This site poses a mixed chemical problem: exposed hydrophobic side chains sit close to acidic and basic ones, so a binder has to cover the greasy surface without stranding a charge. The target is a DUF1508 domain-containing protein from Rhodococcus, possibly one domain of it, and the binder is an antibody Fv. Nothing here is measured in a lab: the structures are predicted, and each effect is judged by the prediction model's interface score.

Target sequence: MSAPHVITLYGARGIGFRWTRRAGNHRVVGAATEDYASKQGAVKNMITANSDIEDCVIRDVTGLASPRSRAARSDLSRGPLGGAE

Starting Fv: VH: EVQLVESGGGLVQPGKSLKLSCEASGFVDISLGSHWVRQAPGRGLESVAYINYDGDKIKYADAVKGRFTVSRDNAKNLLFLQMNILKSEDTAMYYCARPYNRIQYWGQGTMVTVSS VL: DIQMTQSPSSLPASLGDRVTINCQASQDISDKLNWYQQKPGKAPKLLIYYTSNLADGVPSRFSGSGSGRDSSFTISSLESEDIGSYYCQQHYDLFLTFGPGTKLEIK

Co-folded model of the target and the binder:
């Protein structure tokens, strides 16, 4: 039984909202391709882009003005770290 | 803490209508697919309706098609079941259920009794 | 709809027994199967999710296994608090379906 993928939803109003998806090996295998002005817009994109989202663990760190929220964004800037899936 | 609370049940006569509500709290603002499940007294569990996040995928049990309508208000974390043309066989405890982080969560139910 | 069956429908057992309940789906449902316990007058309580994962606070005497069409639920040593009805439920399809239930009773 493989570890579930984790989708992290992050950002804040005025900054923009994004998400990243990590596989069990912690590699990024998906991400939002743009900033969303609202959390609802990012959530809609996240659901649309991940048809298997009910099998995933969702981490919502939106609204946090913390190093963790900034760290999640810097992970996105590196692009996908995982294999071809 | 994740919590689901149903309301709107009661005693009604056949042919009448009721609207059930389910309020979700403690969930992240991410409202995944949501379900209405019922259980007639002394009977098993039966799915009644399903609605996805956007409301563009909806499914009903055959026994309720054309009479029941499921809807949701994502901004208020509310799920609804409009029940029209109620029949005695609709008498049941009605639960809302939804998945969150791979766990299926359930409310405590609201009782609907359809009797003359 | 995905049809779900359970066996047995009624299961008389003694305290300390190992009990097993079987569940079958009309098609392959992968590992997308839950097990619930229900006490009279109460909502279903999730015991096992995704075939074999224990829900929080569920004793380790409960377990689940299987894949595809066939799944099973086991209580390693029956305790008096385990009396009730047990349901399997698939979530492979958007429209959930349930097994008809197994009533676990003291023999």
């Amino acid at each position: 039984m493989s570890a579930p993928h984790v989708i992290t939803l992050y950002g804040a109003r005025g900054i923009g909202f994004r998400w990243t998806r990590r596989a069990g090996n912690h590699r990024v295998v998906g991400a939002a391709t743009e900033d969303y002005a609202s959390k609802q817009g990012a959530v809609k994109n996240m659901i649309t882009a991940n048809s298997d989202i009910e099998d995933c663990v969702i981490r919502d760190v939106t609204g946090l003005a913390s190093p963790r929220s900034r760290a999640a964004r810097s992970d996105l800037s590196r692009g996908p770290l995982g294999g071809a899936e | 803490e994740v919590q689901l609370v149903e309301s709107g049940g009661g005693l009604v006569q056949p042919g009448k209508s009721l609207k059930l509500s389910c309020e979700a709290s403690g969930f992240v603002d991410i409202s995944l697919g949501s379900h209405w499940v019922r259980q007639a007294p002394g009977r098993g569990l039966e799915s009644v309706a399903y609605i996805n996040y956007d409301g563009d995928k909806i499914k009903y049990a055959d026994a309720v098609k054309g009479r029941f309508t499921v809807s949701r208000d994502n901004a208020k974390n509310l799920l609804f079941l409009q029940m029209n043309i109620l029949k005695s066989e609709d008498t049941a405890m009605y639960y809302c259920a939804r998945p969150y982080n791979r766990i299926q969560y359930w409310g405590q139910g609201t009782m609907v009794t359809v009797s003359s | 709809d995905i049809q779900m069956t359970q066996s047995p429908s009624s299961l008389p057992a003694s305290l300390g027994d190992r009990v097993t309940i079987n569940c079958q789906a009309s098609q392959d449902i992968s590992d997308k199967l839950n097990w619930y316990q229900q006490k009279p007058g109460k909502a279903p309580k999730l015991l096992i999710y995704y075939t074999s994962n224990l829900a929080d606070g569920v004793p380790s005497r409960f377990s689940g296994s299987g894949s595809g069409r066939d799944s099973s639920f086991t209580i390693s040593s029956l305790e008096s608090e385990d009396i009730g009805s047990y349901y399997c439920q698939q979530h492979y399809d958007l429209f959930l379906t349930f097994g008809p239930g197994t009533k676990l009773e003291i023999k």

Binder residues are marked HC (heavy chain) or LC (light chain) and numbered sequentially along each chain; unmarked residues belong to the target. The starting Fv is the first baseline. It reaches helical K39, V43 and I47 through CDR-H1 and CDR-H2, strand residues V57 and I58 through CDR-H3 and CDR-H1, and the acidic pair E54 and D55 with both chains.

The first mutant combines HC S31->G, HC Y53->G and LC S52->L, and predicted binding is essentially unchanged. Glycine at HC 53 gives up the tyrosine's packing on V43 and I47, while HC G31 grazes I47 and LC L52 settles against M1. Either these gains offset the loss or the ring contributes little. The baseline stays.

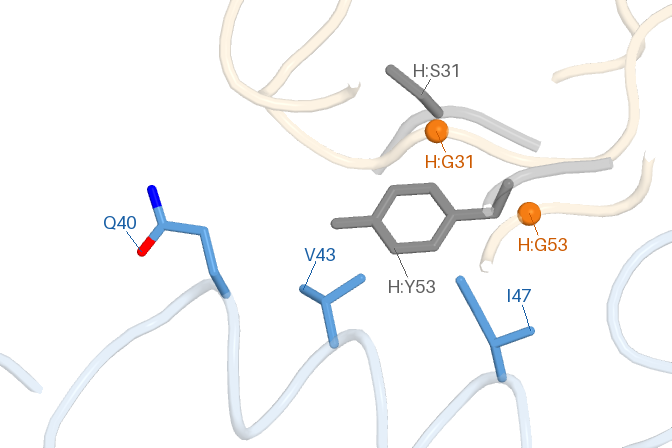
HC Y53->G and HC S31->G near Q40, V43 and I47, with old side chains gray, new ones orange and target residues blue. These views use one predicted model apiece and draw its polar contacts as dashes; the text follows the consensus of the predictions, so the two can differ.

With HC V28->K and HC P99->K, predicted binding is stronger. In CDR-H3, proline only packs on E54; lysine keeps that contact, hydrogen-bonds to the E54 backbone and forms a salt bridge with D55. HC K28 only brushes D60, where valine packed, and HC D29 loses its salt bridge to K39. A positive charge beside two acids is a plausible benefit, though the mutations are not separated. Both enter the baseline.

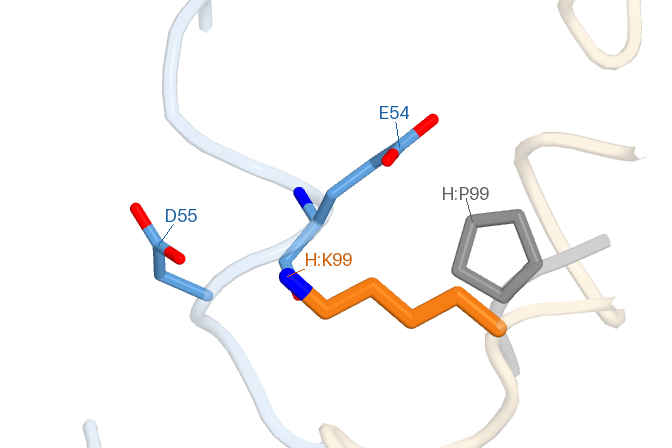
HC P99->K beside E54 and D55.

HC K99->A is far inferior by the score. The model can no longer place the antibody with confidence. Alanine can neither pair with D55 nor cover much of E54, which probably explains the drop.

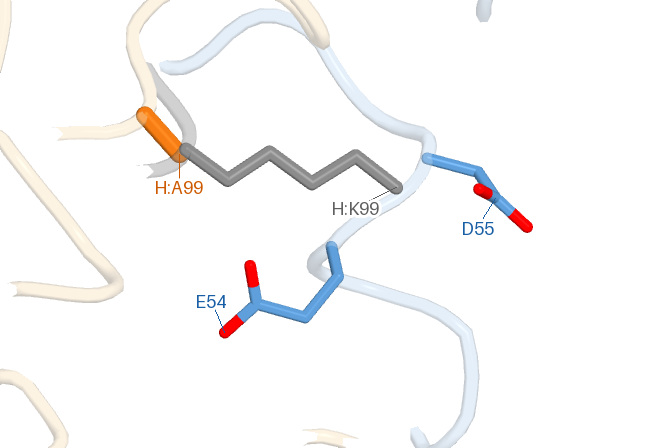
HC K99->A beside E54 and D55.

HC Y53->T, in CDR-H2, gives stronger predicted binding and is carried forward. Threonine keeps the I47 contact but lets go of V43. Meanwhile HC I30 gains packing on M46, and HC K28 packs on D60 and makes a backbone hydrogen bond to K39, although several contacts with E54 disappear. The smaller side chain may let CDR-H1 settle closer to the helix.

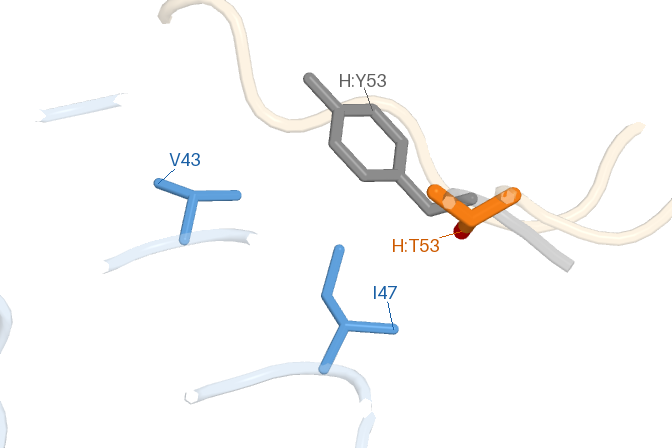
HC Y53->T beside V43 and I47.

Predicted binding is much weaker for HC G26->E, HC K28->V and HC G33->F together. HC 26 makes no lasting contact before or after, and valine at HC 28 loses both K39 and D60. Phenylalanine packs on E54 in place of the glycine's backbone hydrogen bond, and HC K99 switches its salt bridge from D55 to E54. The ring may crowd the acidic pair, but no single mutation can be blamed.

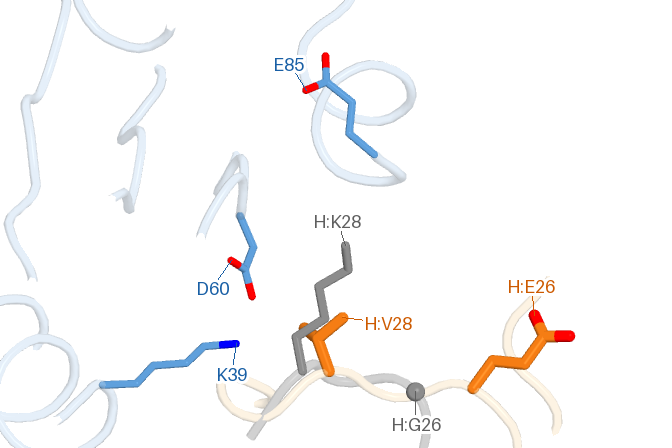
HC K28->V and HC G26->E, with K39, D60 and E85.

Pairing HC K28->A with HC K99->I is also far inferior by the score, with no reliable binding geometry. The lysines' D60 packing and D55 salt bridge are both at stake. Since alanine at HC 99 is damaging alone, that position is a reasonable suspect.

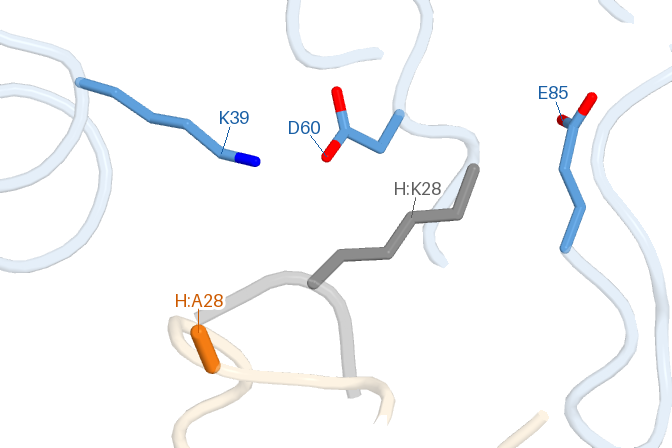
HC K28->A, overlaid on the baseline pose, with K39, D60 and E85.

The mutant with HC S31->V, HC R102->Y and HC I103->E has much weaker predicted binding and an uncertain placement. In the baseline, HC S31 only skims I47 and HC I103 has no steady contact, whereas HC R102 packs on P4, D55 and C56 and hydrogen-bonds to the D55 backbone. Losing arginine while adding an acid near an acidic patch may be the problem.

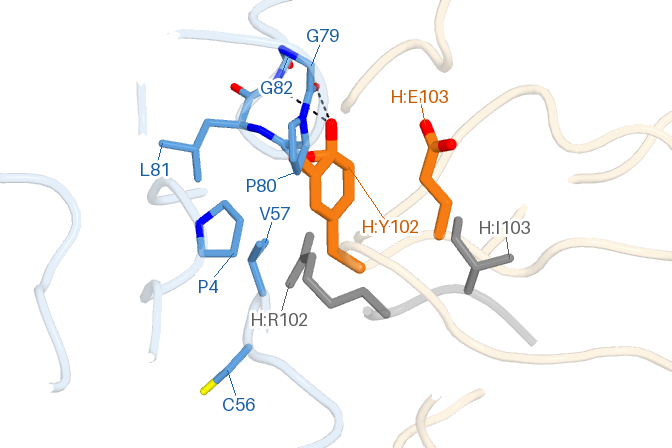
HC R102->Y and HC I103->E, with P4, C56, V57 and target residues G79 to G82.

LC Y50->V, in CDR-L2, makes predicted binding much weaker. Tyrosine packs on D55 and hydrogen-bonds to both D55 and the E54 backbone; valine, short and without a hydroxyl, does none of this. HC I30 also loses M46 and HC R102 loses C56, suggesting that this tyrosine helps position the heavy chain.

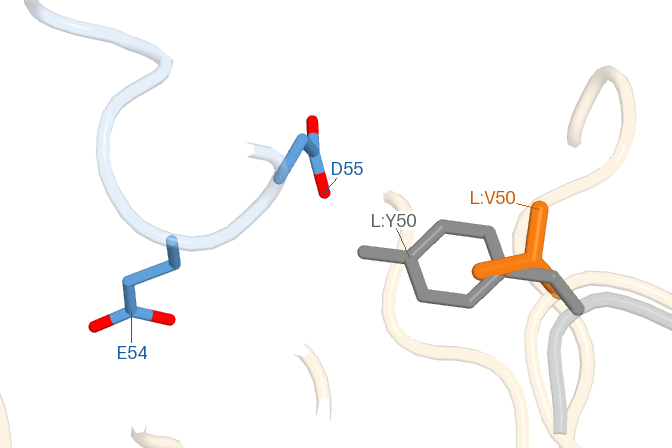
LC Y50->V beside E54 and D55.

HC K28->G, HC K99->P and HC Y100->L together are superior by the score and become the baseline. Glycine keeps the backbone hydrogen bond to K39 while dropping D60. Proline retains E54 packing without the D55 salt bridge, and leucine, like the tyrosine before it, only grazes I58. HC L32 gains I53, while HC G33 loses its hydrogen bond to E54. These contacts do not readily explain the gain, but they show that a charge at HC 99 is dispensable here. Proline may instead brace the loop in a way alanine cannot.

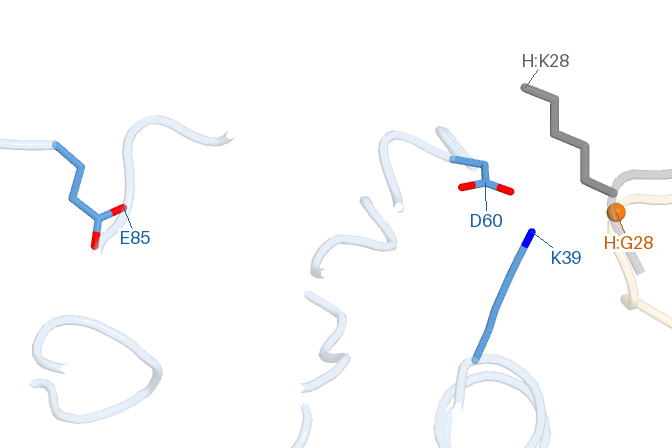
HC K28->G, with K39, D60 and E85.

After HC S31->M, predicted binding falls a long way, and the model finds no convincing arrangement. Serine makes only a glancing contact with I47, so lost contacts explain little. A longer side chain may disturb the shape of CDR-H1.

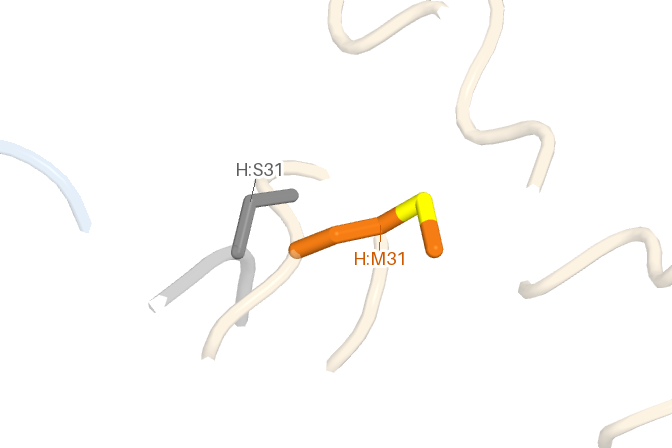
HC S31->M, with no target residue near enough to be drawn.

HC N101->T is far inferior by the score, leaving the docking uncertain. Asparagine packs on V57 and hydrogen-bonds to the I58 backbone. Threonine is polar too, but shorter and branched near the backbone, and probably cannot reach the strand in the same way.

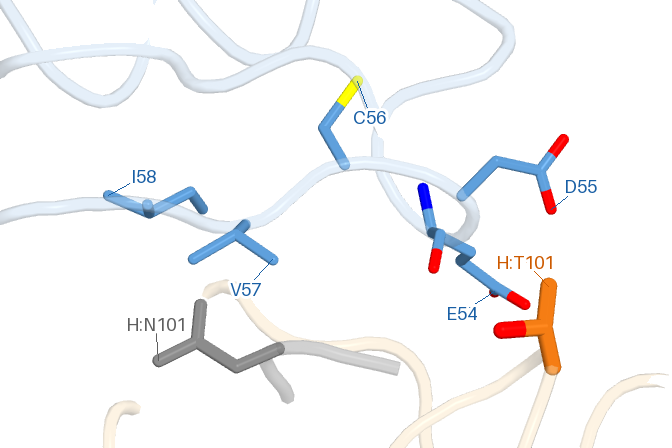
HC N101->T, overlaid on the baseline pose, beside target residues E54 to I58.

Combining HC D29->S and HC P99->I leaves predicted binding much weaker, without a dependable pose. In this baseline, HC D29 hydrogen-bonds to Q40 and HC P99 packs on E54. Serine may fall short of Q40, and isoleucine lacks proline's backbone constraint; either could be responsible.

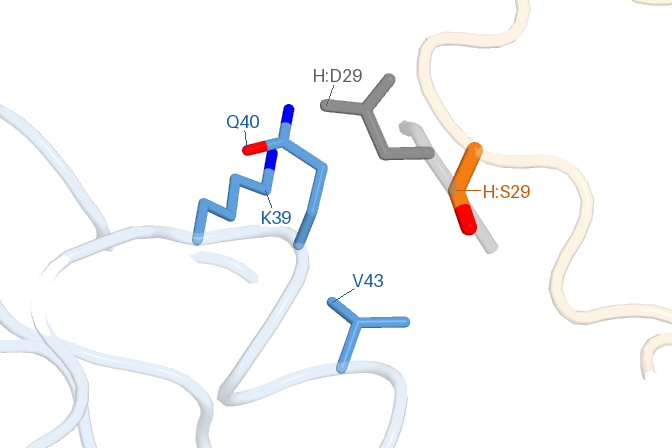
HC D29->S, overlaid on the baseline pose, with K39, Q40 and V43.

For HC R102->P, predicted binding is far weaker and the complex is not confidently modelled. Arginine's long side chain lies against P4, D55 and C56. Proline lacks that reach and charge, and may also bend CDR-H3.

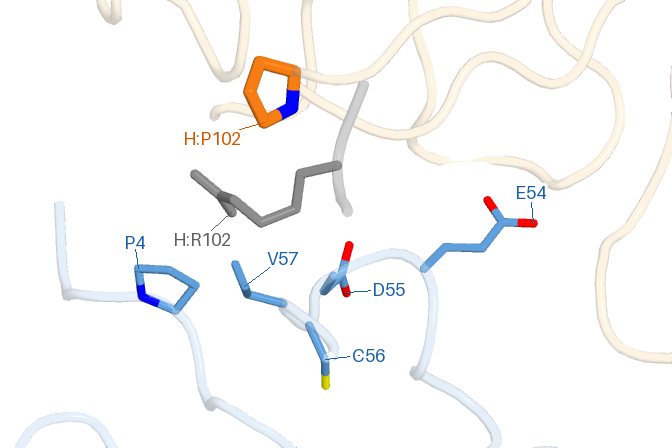
HC R102->P, overlaid on the baseline pose, with P4 and target residues E54 to V57.

HC D29->N with HC G33->E is far inferior by the score, again with no trustworthy placement. Asparagine could in principle keep the Q40 hydrogen bond, though it removes a negative charge near K39. Glutamate replaces a glycine that just touches E54, so crowding and repulsion are plausible, but neither mutation is tested alone.

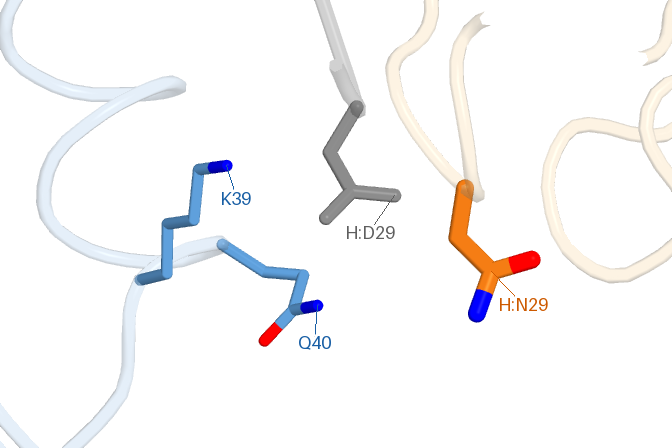
HC D29->N, overlaid on the baseline pose, with K39 and Q40.

LC Y50->S weakens predicted binding. Serine has a hydroxyl, yet it loses the tyrosine's contacts with E54 and D55, and HC R102 again slips off C56. The hydroxyl apparently needs the ring to carry it to the acidic pair.

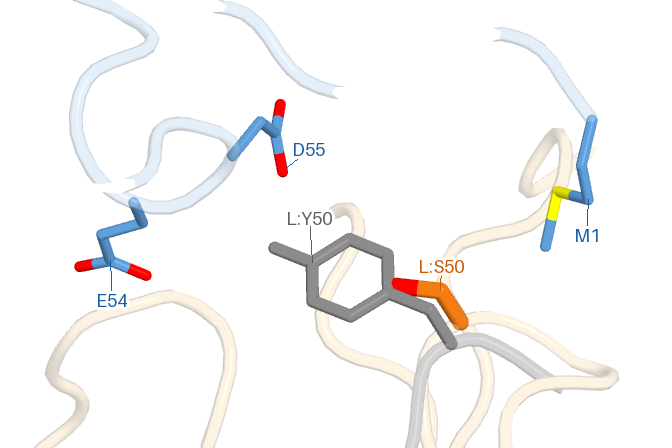
LC Y50->S, with M1, E54 and D55.

Together, HC G28->F, HC G33->S and HC R102->K yield much weaker predicted binding and no confident docking. Both glycines, one bonded through its backbone to K39 and the other just touching E54, acquire side chains. Lysine keeps arginine's charge but lacks its flat guanidinium group for packing. Any of these could contribute.

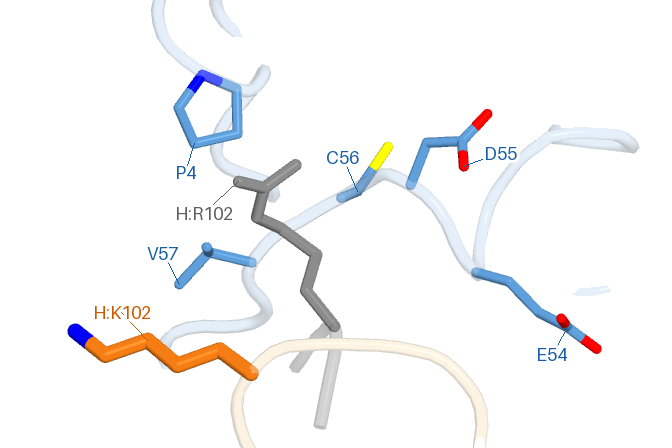
HC R102->K, overlaid on the baseline pose, with P4 and target residues E54 to V57.

A mutant carrying HC G28->A, HC I30->N and HC T53->N is far inferior by the score, and its pose is unresolved. HC I30 packs on V43, M46 and I58, and HC T53 on I47, so two polar amides now replace the side chains covering hydrophobic surface. That is a likely cost, though alanine may also disturb the backbone near K39.

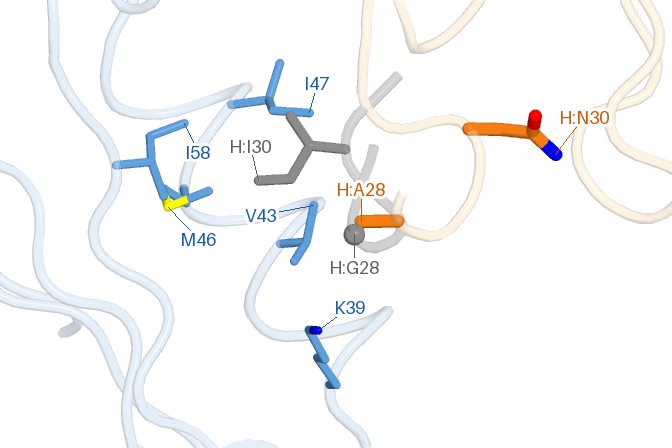
HC G28->A and HC I30->N, overlaid on the baseline pose, with K39, V43, M46, I47 and I58.

The best design overall differs from the start by HC V28->G, HC Y53->T and HC Y100->L, with HC 99 back at its original proline. Its predicted binding is much stronger than the starting Fv's, and its interface is confidently modelled.

Final Fv: VH: EVQLVESGGGLVQPGKSLKLSCEASGFGDISLGSHWVRQAPGRGLESVAYINTDGDKIKYADAVKGRFTVSRDNAKNLLFLQMNILKSEDTAMYYCARPLNRIQYWGQGTMVTVSS VL: DIQMTQSPSSLPASLGDRVTINCQASQDISDKLNWYQQKPGKAPKLLIYYTSNLADGVPSRFSGSGSGRDSSFTISSLESEDIGSYYCQQHYDLFLTFGPGTKLEIK

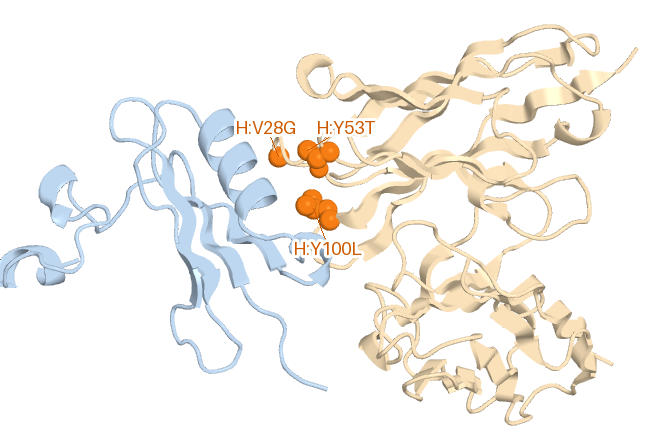
The whole final complex, with the target pale blue, the binder pale orange and side chains that differ from the start as orange spheres.

The predictions favor a binder that meets each part of this site with matching chemistry. Around E54 and D55, they favor a long hydrogen-bonding aromatic at LC Y50, arginine at HC 102 and proline or lysine at HC 99, with LC K32 supplying a salt bridge. The V57 and I58 strand is best served by the amide of HC N101. Aliphatic HC I30 and HC L32, helped by compact HC T53, cover V43, M46, I47, I53 and I58, while the HC G28 backbone and HC D29 hydrogen-bond to K39 and Q40.

Single mutations argue against valine or serine at LC 50, alanine at HC 99, threonine at HC 101, proline at HC 102 and methionine at HC 31. On less certain evidence from combined mutations, the predictions also favor keeping HC 33 a glycine, leaving HC D29 acidic and keeping polar amides off the hydrophobic patch.